A nanobody against a thiol-disulfide interchange protein from Armatimonas

A site made mostly of loops asks a binder to do several kinds of chemistry at once. On this DsbC/DsbD-like thiol-disulfide interchange protein from Armatimonas, one loop sets a phenylalanine beside acidic residues, another offers backbone groups around a cysteine, and a further stretch carries both positive and negative charge. The problem is to cover the nonpolar surfaces while accommodating the polar groups next to them.

The target, possibly one domain of the full protein: MYSNYEDFTIMWIRTAALAALVSSLASAAPAQAPKLPGFFAAAKATVAPVSVKAGAKATLTVTITMAPGFHIYDPKPGDEFAIPSEVTPTKVAGVTYGKAVWPAPTLHEKTRIHEGTITVTVPITLAKTVKPGTLKLGAAVKAQGCNATGCLPPETVQLSAPLTVSK

The starting binder, a 120-residue nanobody: QVQLQESGGGLVQPGGSLRLSCTASESISSLFSIGWYRQISGKERELVARISGDGTKIDYSDSVKGRFTITRDNTKNTVYLQMNSLKRGDTAVYYCNAAKYVGDYLAFIWGQGTQVTVSS

In silico complex, binder last:
Amino acid sequence: MYSNYEDFTIMWIRTAALAALVSSLASAAPAQAPKLPGFFAAAKATVAPVSVKAGAKATLTVTITMAPGFHIYDPKPGDEFAIPSEVTPTKVAGVTYGKAVWPAPTLHEKTRIHEGTITVTVPITLAKTVKPGTLKLGAAVKAQGCNATGCLPPETVQLSAPLTVSK
Amino acid sequence: QVQLQESGGGLVQPGGSLRLSCTASESISSLFSIGWYRQISGKERELVARISGDGTKIDYSDSVKGRFTITRDNTKNTVYLQMNSLKRGDTAVYYCNAAKYVGDYLAFIWGQGTQVTVSS
């Protein structure tokens, strides 16, 4: 959330080293989860199959769960005042992405929205020339969440989805 | 906090006209948007008409396009909804709505609603 404000907190903790150890244990409990906007309860990206050969196909899946009472807008919201949501896959050499496929939206006050848990899928094709190893795939999710009382600021969440290229 | 004061609802015959007014407690140009929604009994609330605070964007629902006109008077901090060629299907509670930034949060402000009844 406030990256620059964290620097001030870290500077104070340097003078109280024992307090920093307690803080690091609390902050390290989950493994490097992405910082989520207040309108997301969860967001993750996965690739299936998790291991493929060069030249093969796979699917990138972005799963988003809205925080209670929040919705985001469809990529085509039908509302000039709405900020459309976007899923942008991570560019990686030798990887070609198809169009993102969104679930059917619901209508709320004549605007196309998404609420609850949704999945957005992106087809993946690997070039035949991709060498074995791990590709760091993922996606950026840009969205603005709104509820009955207002909208939080739009945010972009970066999600990681590694893919193993086997021999 | 922005306050909205609505007037102009009432009973009208099909084919008739009404004009709704909504006065804001602050300048309309300081708002992100201001306009009208309605709730037809047994249905979800829907957009009717909305104008941006700078006046550059106007949005109408398809069901009212060509019959309803939103206008504003910045000297009175007021928006008007001129409703012509009214139909029974226009019977609803009409709500004034404004959106305003408070910091980087976009707050929605609603009026109490005014009943419009189109009866044959």

Numbering is sequential along each chain and follows no antibody scheme. Structures and outcomes are computed rather than measured, each effect coming from a comparison of how predicted interfaces score.

At the start, the binder's CDR1 and CDR2 gather around target F81, CDR3 lies along target T149 to P153, and the framework meets target E109 and K110. Every change is made in the binder, and each candidate is compared with the incumbent, the best design so far.

The first candidate, R50M, replaces a CDR2 arginine that forms a salt bridge with target D79 and rests against F81. The result is a large predicted loss. No reliable binding arrangement emerges. Methionine keeps a long, flexible chain but has no charge, which suggests that pairing with D79 helps to locate the binder.

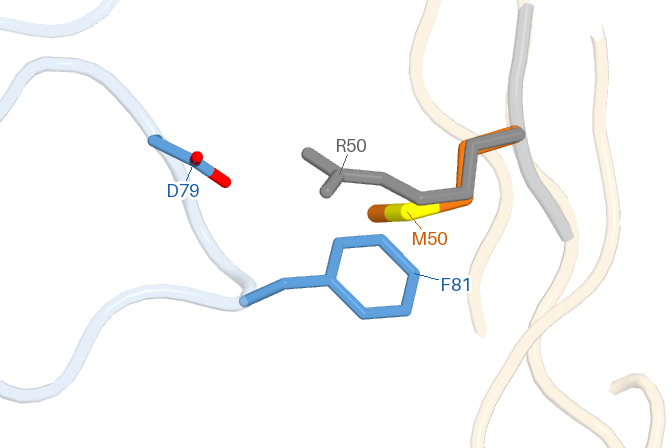
R50M beside target D79 and F81, with the variant laid onto the earlier pose, the old side chain gray, the new one orange and target residues blue. Each close-up shows one of several predicted models, with close polar atoms joined by dashes; the description keeps to bonds found in a majority of the models.

D59I changes a CDR2 aspartate that touches target F81 and lies close to the like charge of D79. This candidate ranks higher and becomes the incumbent. Isoleucine keeps the contact with F81, and the likely benefit is that it removes a repulsion while giving the ring a nonpolar neighbor.

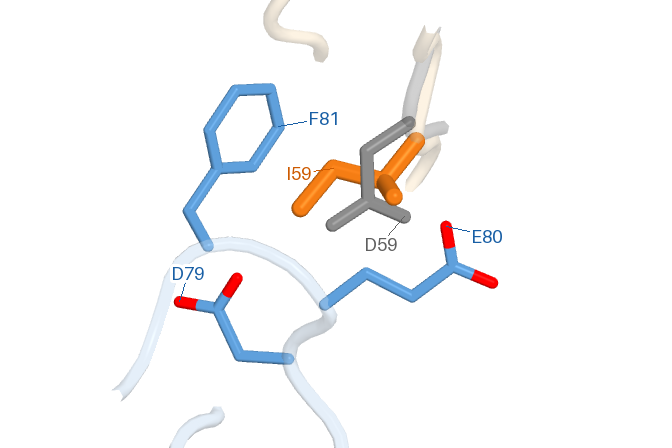
D59I with target D79, E80 and F81.

In CDR1, F32W enlarges a ring that leans on target F81. The ranking is essentially unchanged, and the incumbent stays. Tryptophan only grazes F81, so its extra surface apparently finds no use.

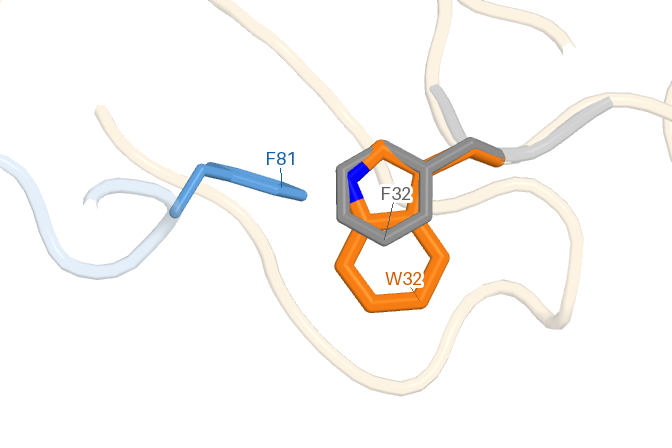
F32W near target F81, with the old binder laid onto the new pose.

L106F/A107S alters CDR3, where L106 lies against target C151 and shares a backbone hydrogen bond with it, while A107 brushes T149 and G150. The candidate scores far below the incumbent. The binder adopts a different pose, with F106 against target I83 and P84 and hydrogen bonded through backbone to E86 and K142, and S107 just reaching K142. The pair seems to spoil the original fit, though either change could be responsible.

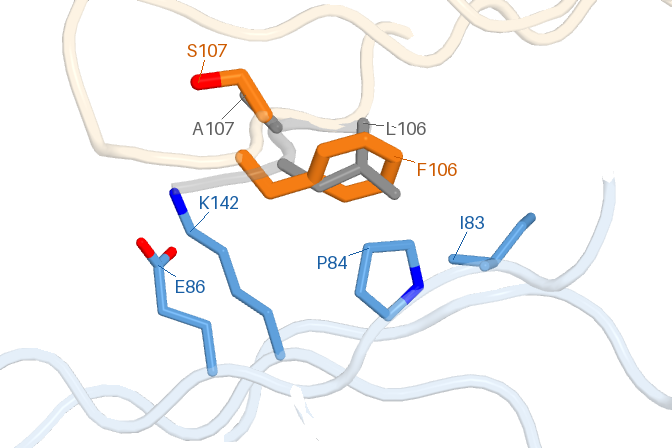
L106F/A107S with target I83, P84, E86 and K142, the old binder laid onto the new pose.

F108D replaces a CDR3 phenylalanine that covers target T149, G150 and C151 and hydrogen bonds to T149, backbone to backbone. A large predicted loss follows, and the model cannot place the binder with confidence. Aspartate has the same backbone groups, so the probable cause is the exchange of a broad nonpolar ring for a charge that is costly to bury.

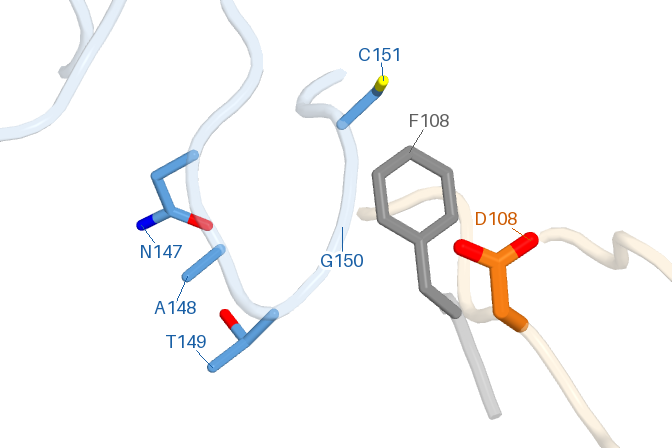
F108D beside target N147 to C151.

K57F puts a ring in place of a CDR2 lysine that lies against target F81. It ranks far lower. F57 contacts E80 instead, binder E46 loses its contact and salt bridge with target K110, and binder Y105 loses a hydrogen bond to T149. Such distant effects suggest that the whole binder shifts, perhaps because a rigid, neutral ring suits this acidic loop less well than lysine.

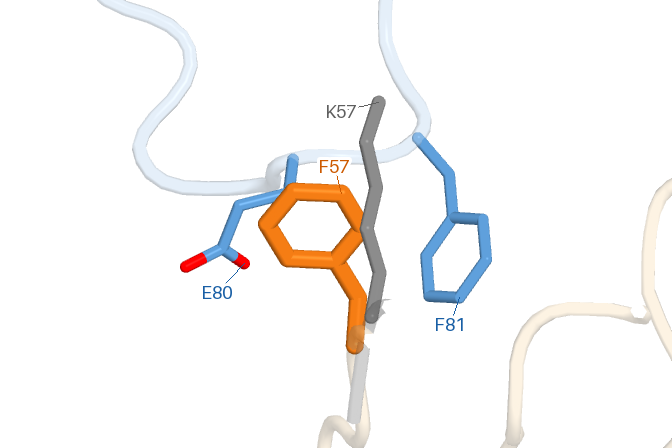
K57F with target E80 and F81.

F32Y/I51Y introduces tyrosines at F32, which contacts target F81, and at CDR2 residue I51, which hardly reaches it. The pair scores below the incumbent. Y32 stays against F81 and adds a hydrogen bond to its backbone, while Y51 remains marginal. These contacts do not explain the loss, although the bulk of Y51 might disturb the binder itself.

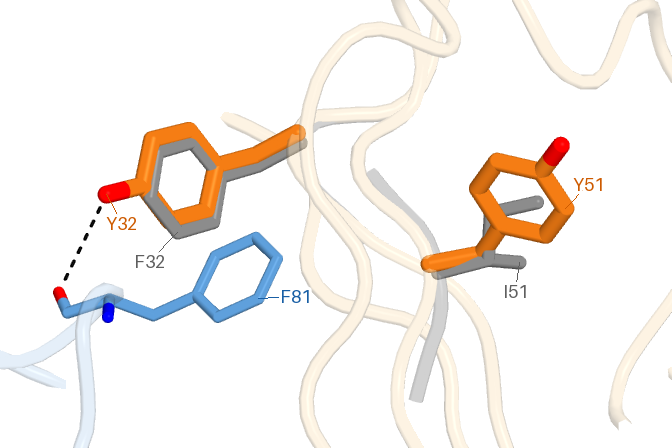
F32Y/I51Y near target F81.

L106T/F108L shrinks the CDR3 residues that pair with the backbone of target C151 and T149 and cover that loop. The predicted loss is large, and no dependable pose remains. The side chains may be needed to hold the backbones together, but their separate contributions cannot be read here.

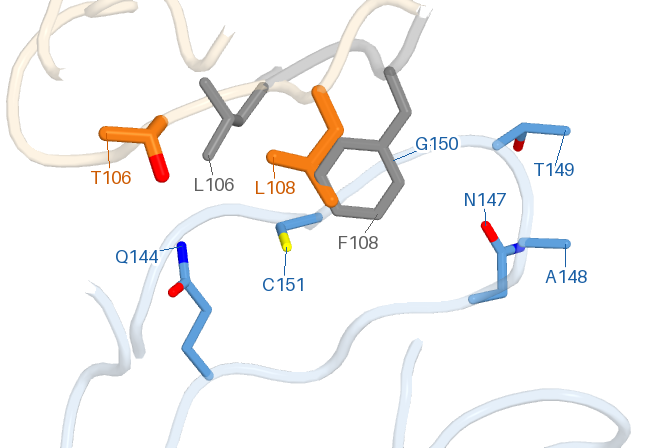
L106T/F108L with target Q144 and N147 to C151.

F32Y/Y105L combines the change beside target F81 with one in CDR3, where Y105 spans target G150, C151 and L152 and hydrogen bonds to T149 and to the backbone of T149 and G150. This candidate falls far below the incumbent. Y32 again bonds to the F81 backbone, but L105 reaches only L152, and framework Y37 loses contact with target E109. Reduced coverage of the cysteine loop is a plausible cause, though F32Y may contribute.

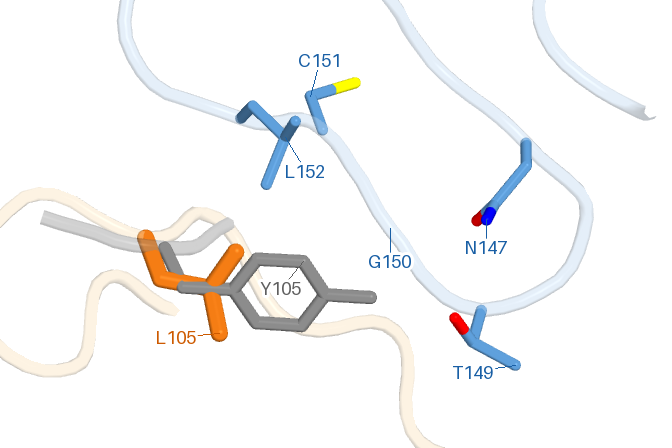
Y105L with target N147 and T149 to L152.

I59D/Y105F restores the aspartate where isoleucine touches target F81, and removes the hydroxyl from the tyrosine bonded to T149 and G150. It ranks lower. F105 covers T149 through L152 without the hydrogen bonds, D59 again sits near target D79, and a salt bridge between framework R45 and target E109 disappears. The renewed repulsion could account for the loss, given the earlier result at position 59.

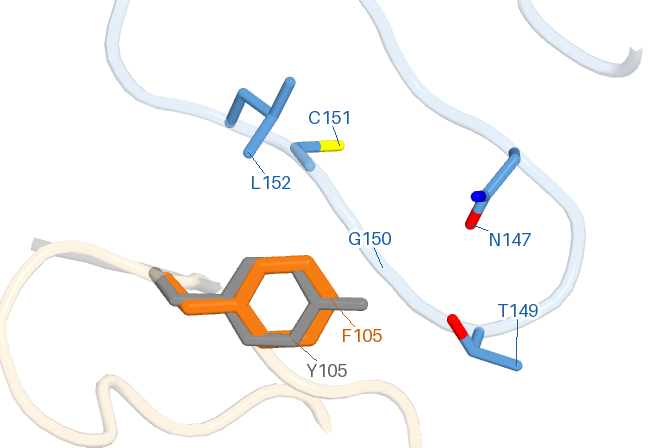
Y105F with target N147 and T149 to L152.

R50K/Y105F makes the same change to the hydrogen-bonding tyrosine, while lysine replaces the arginine that meets target D79 and F81. The outcome is a predicted gain, and both changes pass into the incumbent. K50 preserves the salt bridge and the F81 contact, and F105 lies across T149 through L152. Neither change can claim the gain alone, but the tyrosine's hydrogen bonds appear dispensable here, and lysine supplies the charge that methionine lacks.

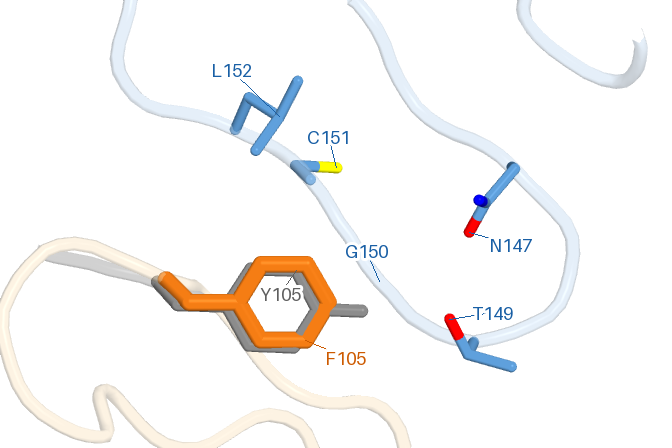
Y105F against target N147 and T149 to L152.

D104T/F105L changes CDR3 residue D104, which touches target P153, and the ring that spans T149 through L152. The candidate scores below the incumbent. T104 keeps the P153 contact and binder I59 gains one with target E80, but L105 again meets only L152. Although never tested alone, leucine seems a poor substitute for a flat ring across this loop.

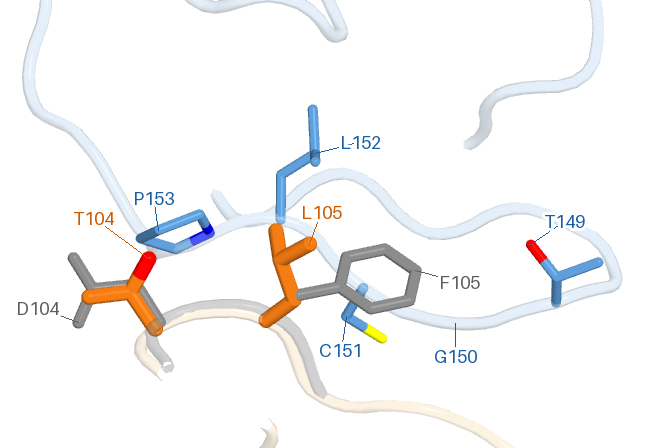
D104T/F105L with target T149 to P153.

S33R/I58L lengthens a CDR1 serine that touches target F81 and swaps a CDR2 isoleucine that has no persistent target contact. This pair ranks higher and is carried forward. R33 lies against F81, L58 still makes no lasting contact, and binder I59 now also reaches D79 and E80. Arginine may suit the acidic surroundings, although it forms no salt bridge, or L58 may adjust how CDR2 sits.

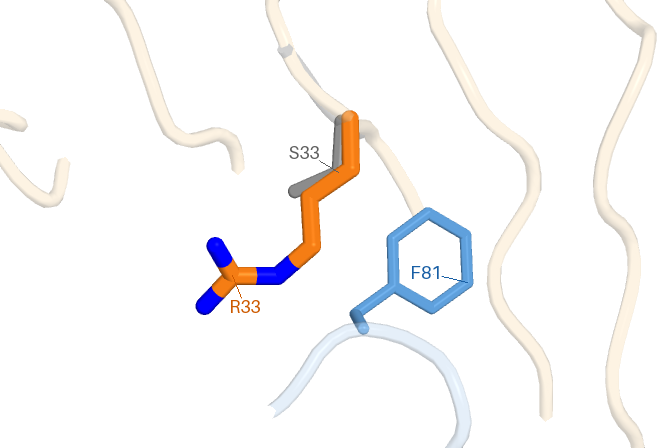
S33R beside target F81.

R33N/A107W shortens that arginine on target F81 and enlarges the alanine at the edge of T149 and G150. The prediction is a large loss. N33 scarcely reaches F81, and W107 finds no stable contact with the target. Thinner coverage of F81 and awkward bulk in CDR3 are both possible causes.

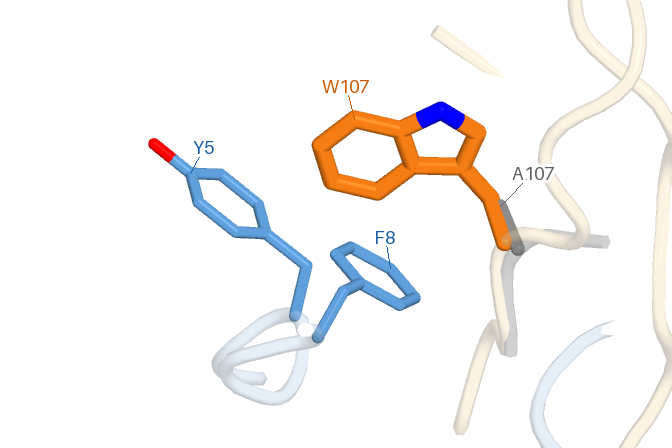
A107W with target Y5 and F8, the old binder laid onto the new pose.

R33I/L106V places beta-branched residues where arginine meets target F81 and leucine meets C151. It ranks far lower, with no trustworthy pose. The lost charge could matter, as could valine's shorter reach, and the pair does not distinguish them.

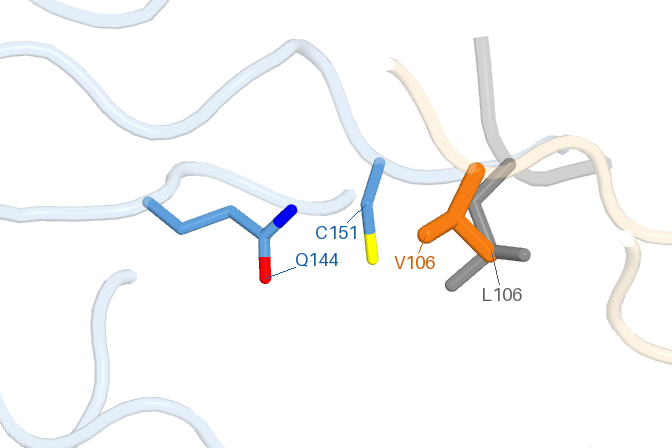
L106V with target Q144 and C151.

S52P/F105Y puts proline in place of a CDR2 serine touching target F81 and returns the hydroxyl to the ring over T149 through L152. The candidate scores far below the incumbent. P52 still touches F81, and Y105 recovers its hydrogen bonds. However, binder K57 leaves F81 for a salt bridge with target E80, I59 loses D79, and framework E44 loses a hydrogen bond to target H108. Since tyrosine is tolerated in earlier incumbents, a proline-induced distortion of CDR2 is the likelier, though unproven, cause.

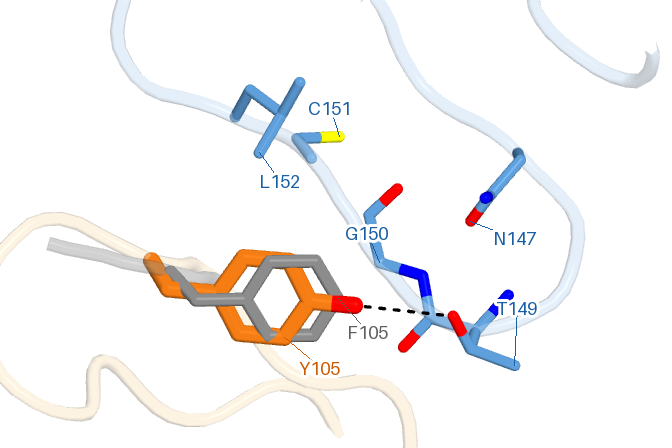
F105Y with target N147 and T149 to L152.

R33L/K57A replaces an arginine and a lysine that both lie against target F81. This brings a large predicted loss and leaves the binder's position uncertain. Removing positive charge beside D79 and E80, along with the lysine's long chain, probably leaves a poorer match for the loop.

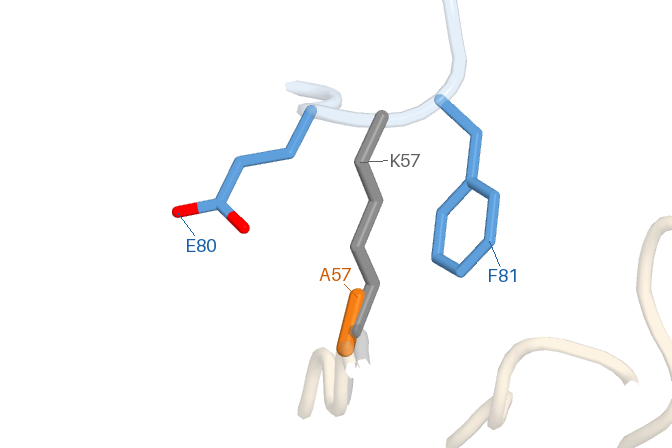
K57A with target E80 and F81, the variant laid onto the earlier pose.

L106F, on its own, replaces the leucine that contacts target C151 and pairs with its backbone. It ranks far lower, and no convincing pose is found. Here the change is isolated, so phenylalanine is enough to cause the loss. Together with the paired changes to threonine and valine, this suggests a space fitted to leucine's shape.

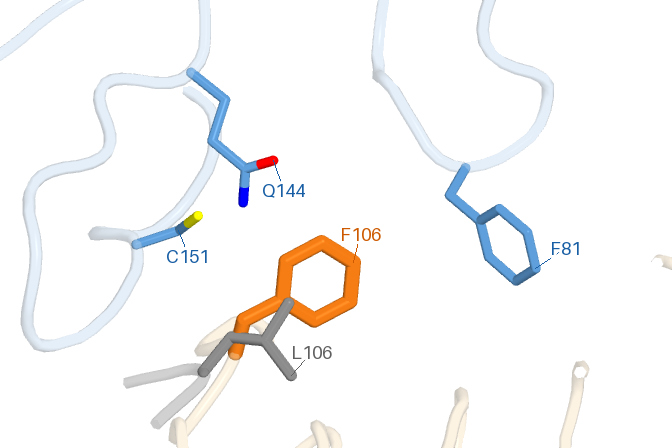
L106F with target F81, Q144 and C151.

The best design overall carries S33R/R50K/I58L/D59I/Y105F. It ranks far above the start, and its interface is predicted with confidence.

Its sequence: QVQLQESGGGLVQPGGSLRLSCTASESISSLFRIGWYRQISGKERELVAKISGDGTKLIYSDSVKGRFTITRDNTKNTVYLQMNSLKRGDTAVYYCNAAKYVGDFLAFIWGQGTQVTVSS

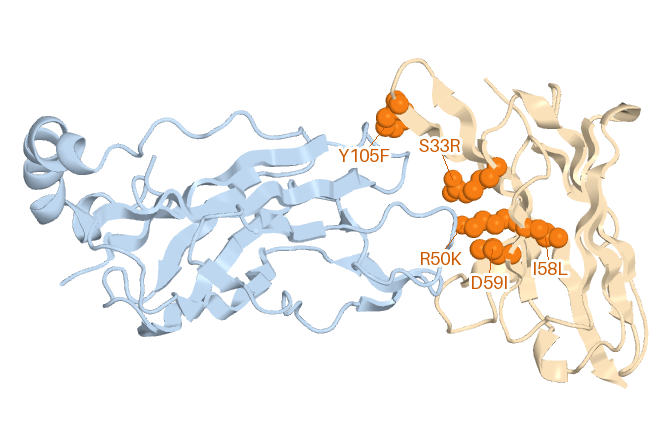
The final complex, with the target pale blue, the binder pale orange and side chains that differ from the start as orange spheres.

Around target D79, E80 and F81, the predictions favor nonpolar contact combined with positive charge. Binder position 50 needs a cation to pair with D79, position 57 does best as lysine among the residues tried, and position 59 prefers isoleucine to an acid. F32, R33 and S52 complete the surround of F81, with the support for R33 coming only from paired changes.

Along target T149 to P153, the predictions favor an aromatic ring at binder position 105, with no need for a hydroxyl, then leucine at 106 and phenylalanine at 108, whose backbones pair with the target's. The framework also contributes in the model: Y37, E44 and R45 meet target H108 and E109, and E46 pairs with K110, though none is varied here.

The changes to avoid are a neutral residue at 50, a ring at 57 or 106, and an acid at 59 or 108. Proline at 52, leucine at 105 and added bulk at 51 or 107 are suspect on the weaker evidence of paired changes. An added hydrogen bond is no assurance of a predicted gain, which here goes with keeping F81 and the cysteine loop covered and the charges matched.